# A nanobody against Halopseudomonas MreB

An arginine on a helix, its charged tip carried on a long aliphatic stem, marks this site on the rod shape-determining protein MreB from Halopseudomonas. Each effect described here is judged from a computer-predicted structure of the interface, with nothing measured at the bench.

Target sequence: MLKSFFEEKLYVRVGVNQFEIDNLSTGKSTIVTAADPFTTRRLLVGEFSSAESQLRDGIRRAQKPGLFRRSPAVVIHPLDMIEDGLCQVESRLFMELAAGAGAHRFVLWTGSRLSPRQALEKLDQV

Starting nanobody: QVQLQESGGGLVQAGGSLRLSCAASGNTFSFYIVGWYRQAPGKEREFVAAINPLDSTAYADSVKGRFTISRDNAKNTVYLQMNSLKPEDTAVYYCASGLGLYWGQGTQVTVSS

Computed backbone of the complex, before any changes:
Amino acid sequence: MLKSFFEEKLYVRVGVNQFEIDNLSTGKSTIVTAADPFTTRRLLVGEFSSAESQLRDGIRRAQKPGLFRRSPAVVIHPLDMIEDGLCQVESRLFMELAAGAGAHRFVLWTGSRLSPRQALEKLDQV
Amino acid sequence: QVQLQESGGGLVQAGGSLRLSCAASGNTFSFYIVGWYRQAPGKEREFVAAINPLDSTAYADSVKGRFTISRDNAKNTVYLQMNSLKPEDTAVYYCASGLGLYWGQGTQVTVSS
């Protein structure tokens, strides 16, 4: 109960070779510009290992510093290359990306950009 | 950056009541978990109560039913209403936000028998 109440919550927006990470628990924001490009001509996240590694590092930078850093809850929100919505493979890819980057629970969102309150509400529904 | 200022501490007789306030400057509380912690002399700081942006609350077992945390977003302030106070509630009370990244200076609460 208390552990869940203090769960660290992040809102990750995925752009072309970029992650924007808002820490909904602390109010800090982190931007990752991928030194190892992960976006390909056909897929926002085509180079999965590159995206996963750089997102993992970005999440660690965005989290509150401390000795006992716990896995966060993550809203993952692709902003580009989602015309006509995501297919099953793309949806699975973003969920695997969040999990591989360190999230213990996550929500895929493809709608309009969320406010911090809206992002928290999305995480509260799972 | 968030600056936190506690107020409302003081001396009160056992069984009495006190209301603490925690006001934020810079940023609005409506987006953060805000908590109250306390530290008595020679003891470790302990959790008292917290409220999140969706108005969900959590309380330490030692204060459940006696203390109530609330938020007034218009005033950017979080309150701790403390009823049925006991001598063991004597401590410096701290307001904290951002999962412990931001702390106030503390306000003394002393409960006499």
């Amino acid at each position: 109960m208390l552990k869940s109440f203090f769960e660290e919550k992040l809102y990750v927006r995925v752009g072309v070779n970029q992650f924007e990470i808002d820490n909904l628990s602390t109010g800090k924001s982190t931007i990752v510009t991928a030194a190892d490009p992960f976006t390909t001509r056909r897929l926002l996240v085509g180079e999965f290992s590159s995206a996963e590694s750089q997102l993992r590092d970005g999440i660690r930078r965005a989290q509150k510093p401390g000795l006992f850093r716990r896995s966060p809850a993550v809203v993952i929100h692709p902003l580009d290359m989602i015309e006509d919505g995501l297919c099953q493979v793309e949806s699975r890819l973003f969920m695997e990306l969040a999990a591989g980057a360190g999230a213990h629970r996550f929500v895929l969102w493809t709608g309009s950009r969320l406010s911090p309150r809206q992002a928290l509400e999305k995480l509260d529904q799972v | 950056q968030v600056q936190l200022q506690e107020s409302g501490g003081g001396l009160v007789q056992a069984g009495g009541s006190l209301r603490l306030s925690c006001a934020a400057s810079g940023n609005t509380f409506s987006f953060y978990i805000v908590g109250w912690y306390r530290q008595a002399p020679g003891k470790e700081r302990e959790f008292v109560a917290a409220i999140n942006p969706l108005d969900s609350t959590a309380y330490a077992d030692s204060v459940k039913g006696r203390f109530t945390i609330s938020r007034d977003n218009a005033k950017n302030t979080v309150y701790l209403q403390m009823n049925s106070l006991k001598p063991e509630d004597t401590a410096v009370y701290y307001c904290a936000s951002g999962l412990g990244l931001y702390w106030g200076q503390g306000t003394q609460v002393t409960v006499s028998s």

Numbering is sequential along each chain and follows no antibody scheme. The arginine, target R117, meets P53 and L54 of the binder's CDR2. Target F5 and F6 lie against binder I33, A50 and their neighbours, while CDR3 reaches target S25, T26, K28 and K64. Each mutant is made from, and compared with, the best design so far, called the baseline.

## L101Y

Engagement of the target by the L101Y mutant is predicted to wane sharply. In CDR3, L101 rests against target T26, K28 and K64; with tyrosine, the binder cannot be placed reliably. The longer, rigid ring may not fit there, and leucine stays.

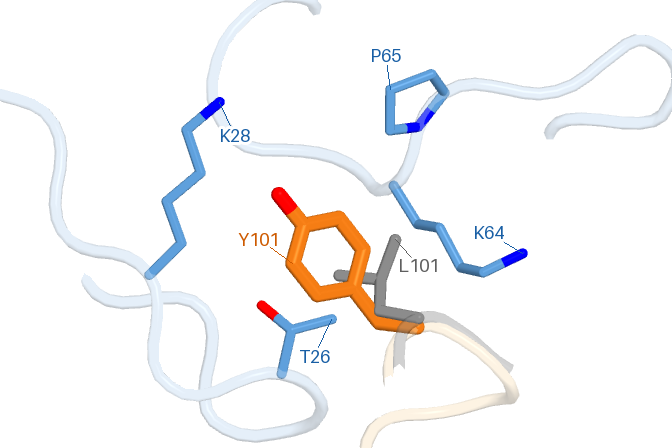
L101Y, with the old side chain gray, the new one orange, and target T26, K28, K64 and P65 blue. In every panel, a dashed line is a polar contact in that particular model; the text goes by what most predictions agree on, which may be fewer bonds.

## S30N

Introduce S30N and what you get is a predicted improvement in binding. Neither residue at this CDR1 position touches the target consistently, so the contacts leave the gain unexplained. This mutant becomes the baseline.

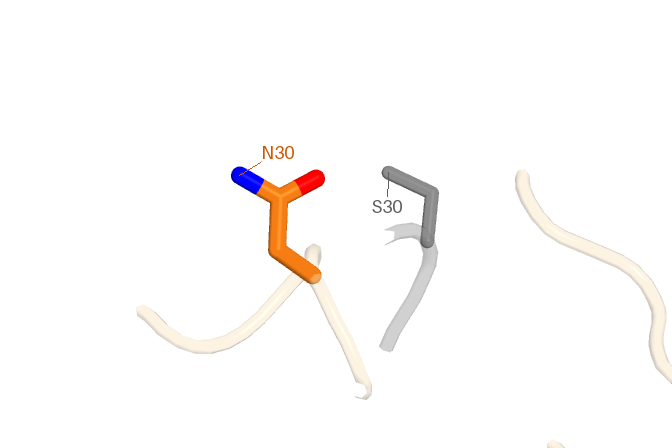
S30N, with no target residue near enough to draw.

## I33L and G100S

As far as predicted binding goes, I33L with G100S is detrimental. Residue 33 still covers target F5 and F6, residue 100 loses a glancing contact with target K64, and binder R71 comes near the like-charged target R117. The substitutions' effects cannot be separated, and neither is kept.

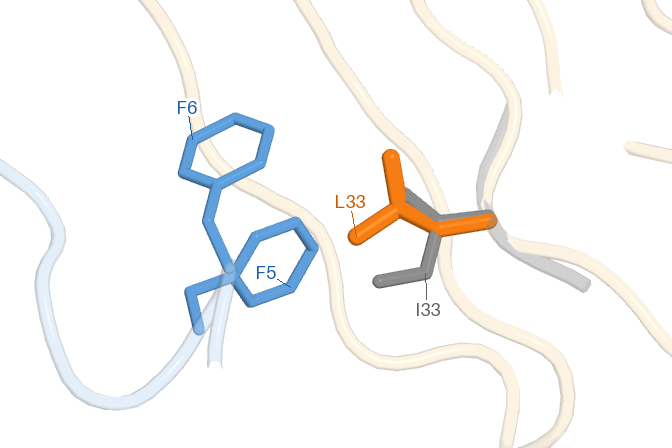
I33L beside target F5 and F6.

## P53E

The modelled interface after P53E is plausibly as stable as before. Glutamate keeps proline's backbone hydrogen bond to target R117 and its contact with L120, and adds a salt bridge to target K9. Binder L54 meanwhile loses target E121, which, with the cost of desolvating a charge, may cancel the benefit. Proline stays.

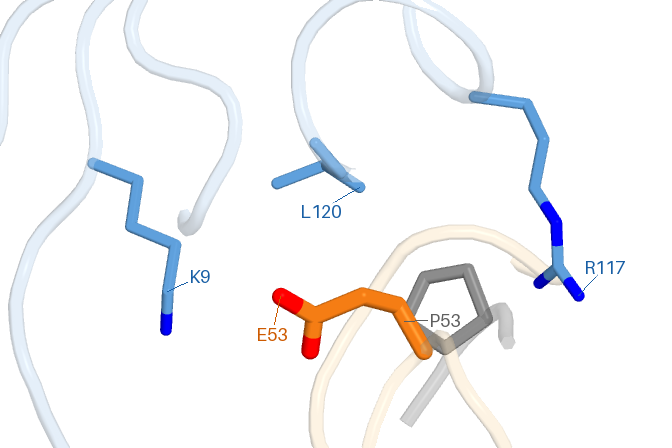
P53E with target K9, R117 and L120.

## I51P and A58G

With I51P and A58G, predicted engagement falls steeply. In the baseline's CDR2, I51 grazes target F5 and A58 lies against it; the mutant has no dependable bound arrangement. Proline may distort the backbone, and glycine removes a packing methyl group, so either could be responsible. Both are dropped.

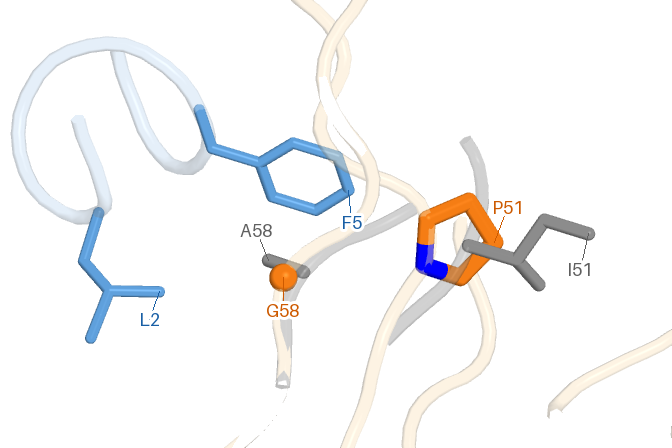
I51P and A58G laid onto the earlier pose, near target L2 and F5.

## L54F

Introduce L54F and the result is a large improvement in predicted binding. Like leucine, phenylalanine touches target R117, L120, E121 and D124, but its broad ring probably covers the leucine and the charged residues' carbon stems more fully. Binder F31 also gains target R117, while binder P53 loses target L120. The baseline now carries F54.

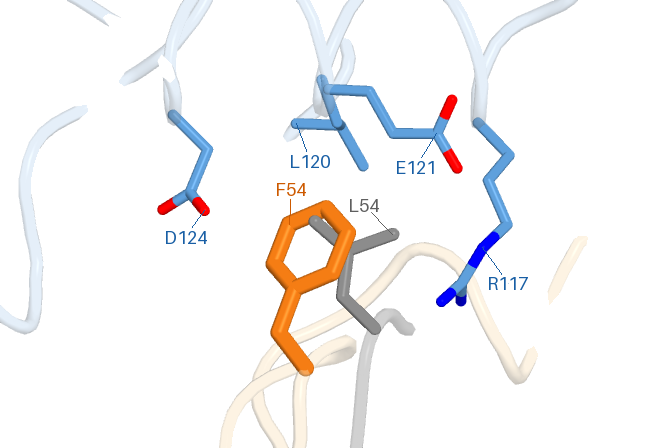
L54F against target R117, L120, E121 and D124.

## F29L

For binding the target, F29L is computed to be beneficial. Neither side chain makes a lasting target contact, so the effect may be indirect, perhaps through the shape of CDR1. L29 joins the baseline.

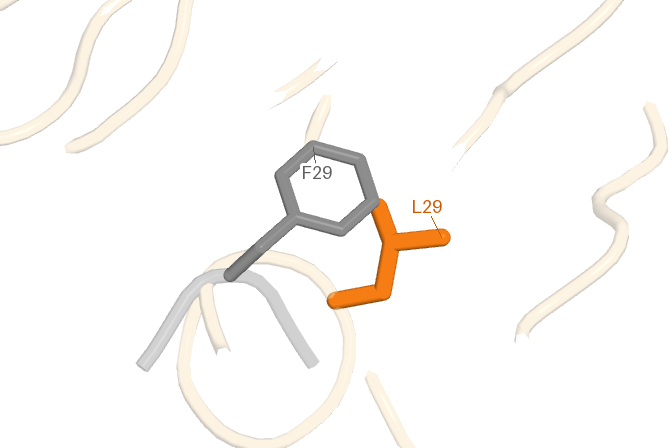
F29L, with the old binder laid onto the new pose and no target residue close enough to show.

## Y102S

After Y102S, the modelled interface is plausibly far less stable. Y102 in CDR3 hydrogen-bonds to the backbone of target T26, whereas serine, despite its hydroxyl, is probably too short to reach. Binder L101 also loses target K64. Tyrosine is retained.

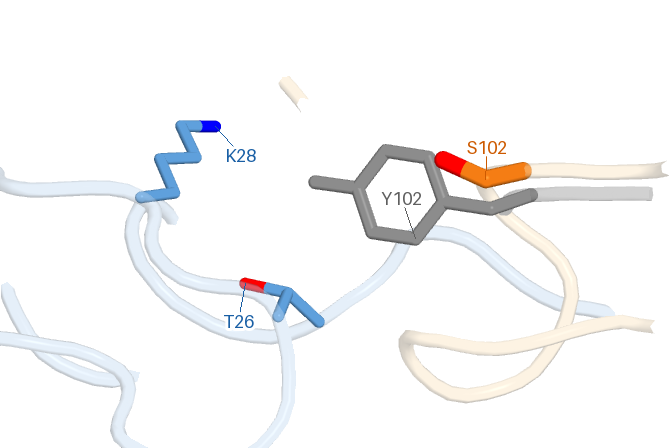
Y102S near target T26 and K28.

## F31M

Predicted engagement by the F31M mutant persists about unchanged. F31 touches target P116, R117 and L120; methionine keeps the first two, and binder P53 takes up the third. In CDR3, L101 trades target K64 for K28, and Y102 loses its hydrogen bond. These shifts apparently balance, and the baseline stands.

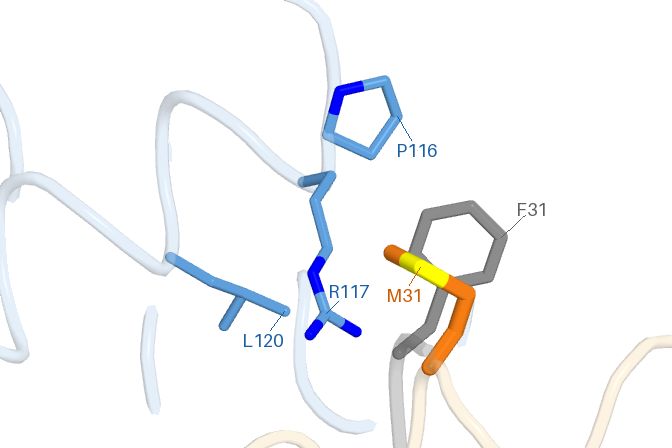
F31M beside target P116, R117 and L120.

## L99T

Introduce L99T and a steep decline in binding is predicted. L99 spans target F6, E8 and S25, linking the aromatic patch to nearby loops, but the mutant finds no convincing placement. Threonine is probably too short and polar for that role, so leucine stays.

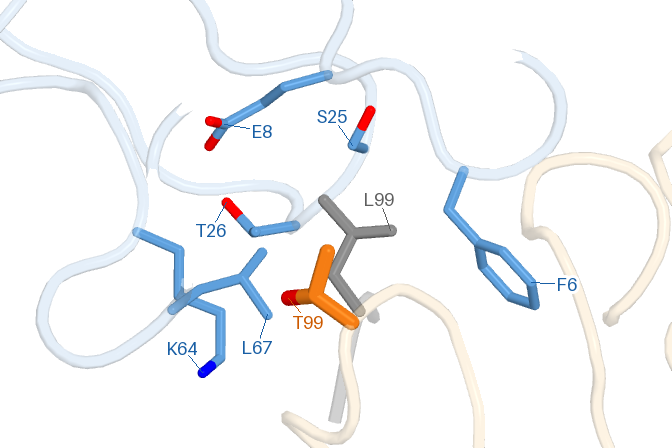
L99T laid onto the earlier pose, among target residues including F6, E8, S25 and K64.

## F54L and L101P

As far as expected binding goes, F54L with L101P is highly detrimental. The pair removes the ring facing the target's R117 helix and the leucine touching target T26 and K64, and no reliable complex emerges. F54L reverses an earlier gain and proline may strain CDR3, but their shares are unknown. Neither is kept.

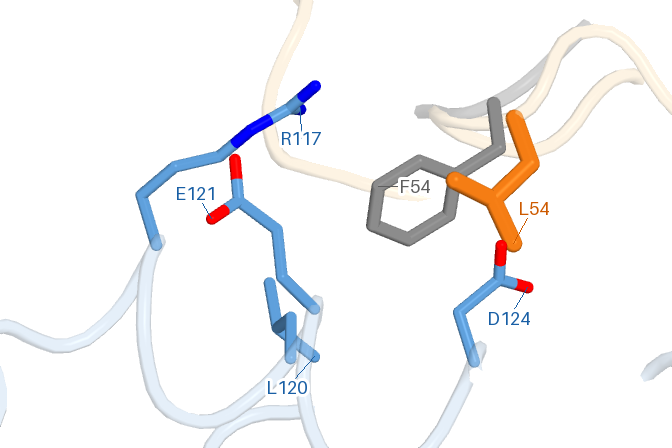
F54L laid onto the earlier pose, with target R117, L120, E121 and D124.

## A50L and L101Y

The predicted interface after A50L and L101Y is plausibly much less stable. A50 sits against target F5 and F6, and L101 against target T26 and K64; the mutant's position is uncertain. Leucine might crowd the rings, but L101Y already fares badly alone, so little can be concluded about A50L. The baseline is unchanged.

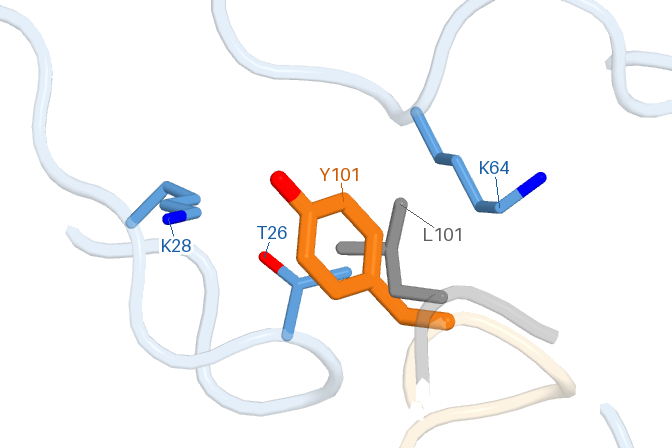
L101Y laid onto the earlier pose, with target T26, K28 and K64.

## G100W

Engagement by the G100W mutant is expected to weaken greatly. Glycine only brushes target K64, whereas tryptophan reaches target F6. Binder P53 gains target L120, but binder L101 loses target K64. Accommodating the indole may distort CDR3 at a cost the new packing cannot repay. Glycine stays.

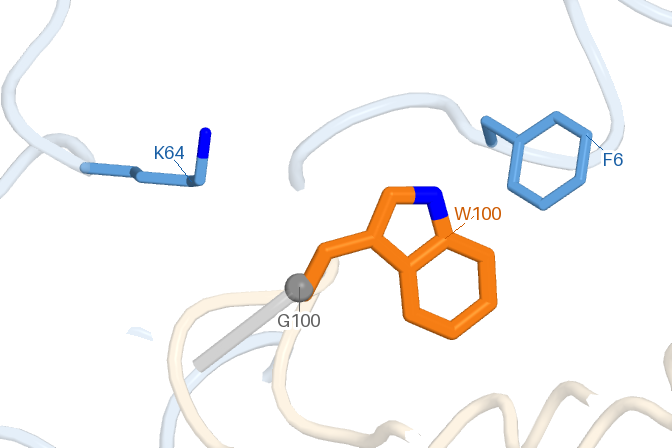
G100W with target F6 and K64.

## N30E

Introduce N30E and you get a decline in predicted binding. In this baseline, N30 has a backbone hydrogen bond with target R117, which glutamate hardly touches despite its complementary charge. Binder F31, L101 and Y102 lose contacts with target P116, K64 and T26 respectively, while binder P53 gains target L120, suggesting a shift across the interface. Asparagine is retained.

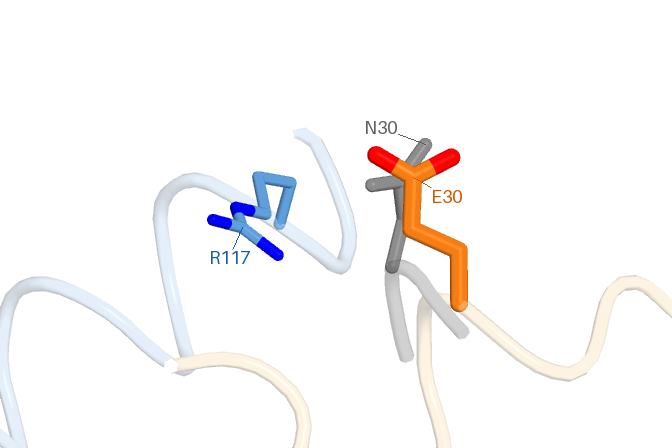
N30E near target R117.

## G100A

In terms of computed binding, G100A is strongly detrimental. Alanine skims target K64 as glycine does; binder L101 gains target K28, and binder F31 loses target P116. These changes hardly explain so large a loss. Since every mutant replacing G100 fares worse, the loop may need a backbone conformation that favors glycine, which stays.

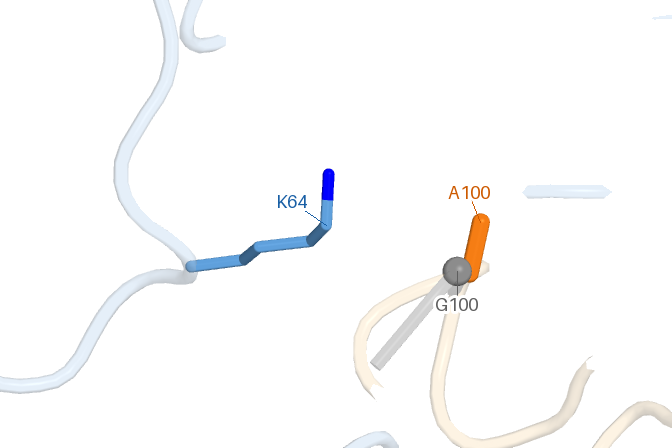
G100A near target K64.

## F31V and T57L

The modelled interface after F31V and T57L is plausibly more stable. Valine keeps target P116 and L120 but gives up R117, and residue 57 still only grazes target F5. Binder S56 now meets target F5, and binder L101 adds target K28. Neither substitution can be credited alone, and both are carried forward.

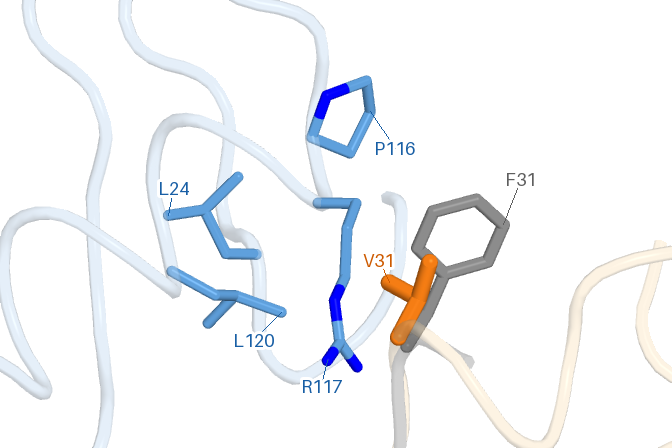
F31V among target L24, P116, R117 and L120.

## The resulting design

The best design combines F29L, S30N, F31V, L54F and T57L. Its interface is modelled with confidence, and it is predicted to bind far better than the starting nanobody.

Final sequence: QVQLQESGGGLVQAGGSLRLSCAASGNTLNVYIVGWYRQAPGKEREFVAAINPFDSLAYADSVKGRFTISRDNAKNTVYLQMNSLKPEDTAVYYCASGLGLYWGQGTQVTVSS

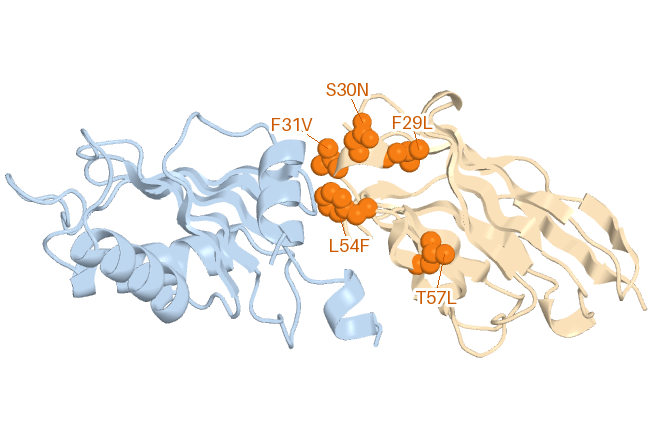
The final complex, with the target pale blue, the binder pale orange and the substituted side chains as orange spheres.

## What this target wants

The predictions favor nonpolar packing on three target surfaces. Against the R117 helix, they prefer phenylalanine to leucine at binder position 54, accept several hydrophobic residues at 31, and retain backbone hydrogen bonds at 30 and 53. Target F5 and F6 are covered by binder I33, F47 and the small A50 and A58, though none of these is varied alone. Around target S25, T26 and K64, the favored CDR3 has leucine at 99, glycine at 100, leucine at 101 and a hydrogen-bonding tyrosine at 102. In CDR1, L29 and N30 help for less evident reasons.

The predictions argue against shortening binder residues 99 or 102, giving 100 a side chain, or putting tyrosine at 101. Glutamate near the target's basic residues brings no predicted gain at binder position 53 and a loss at 30, suggesting that fit matters more here than added charge pairing.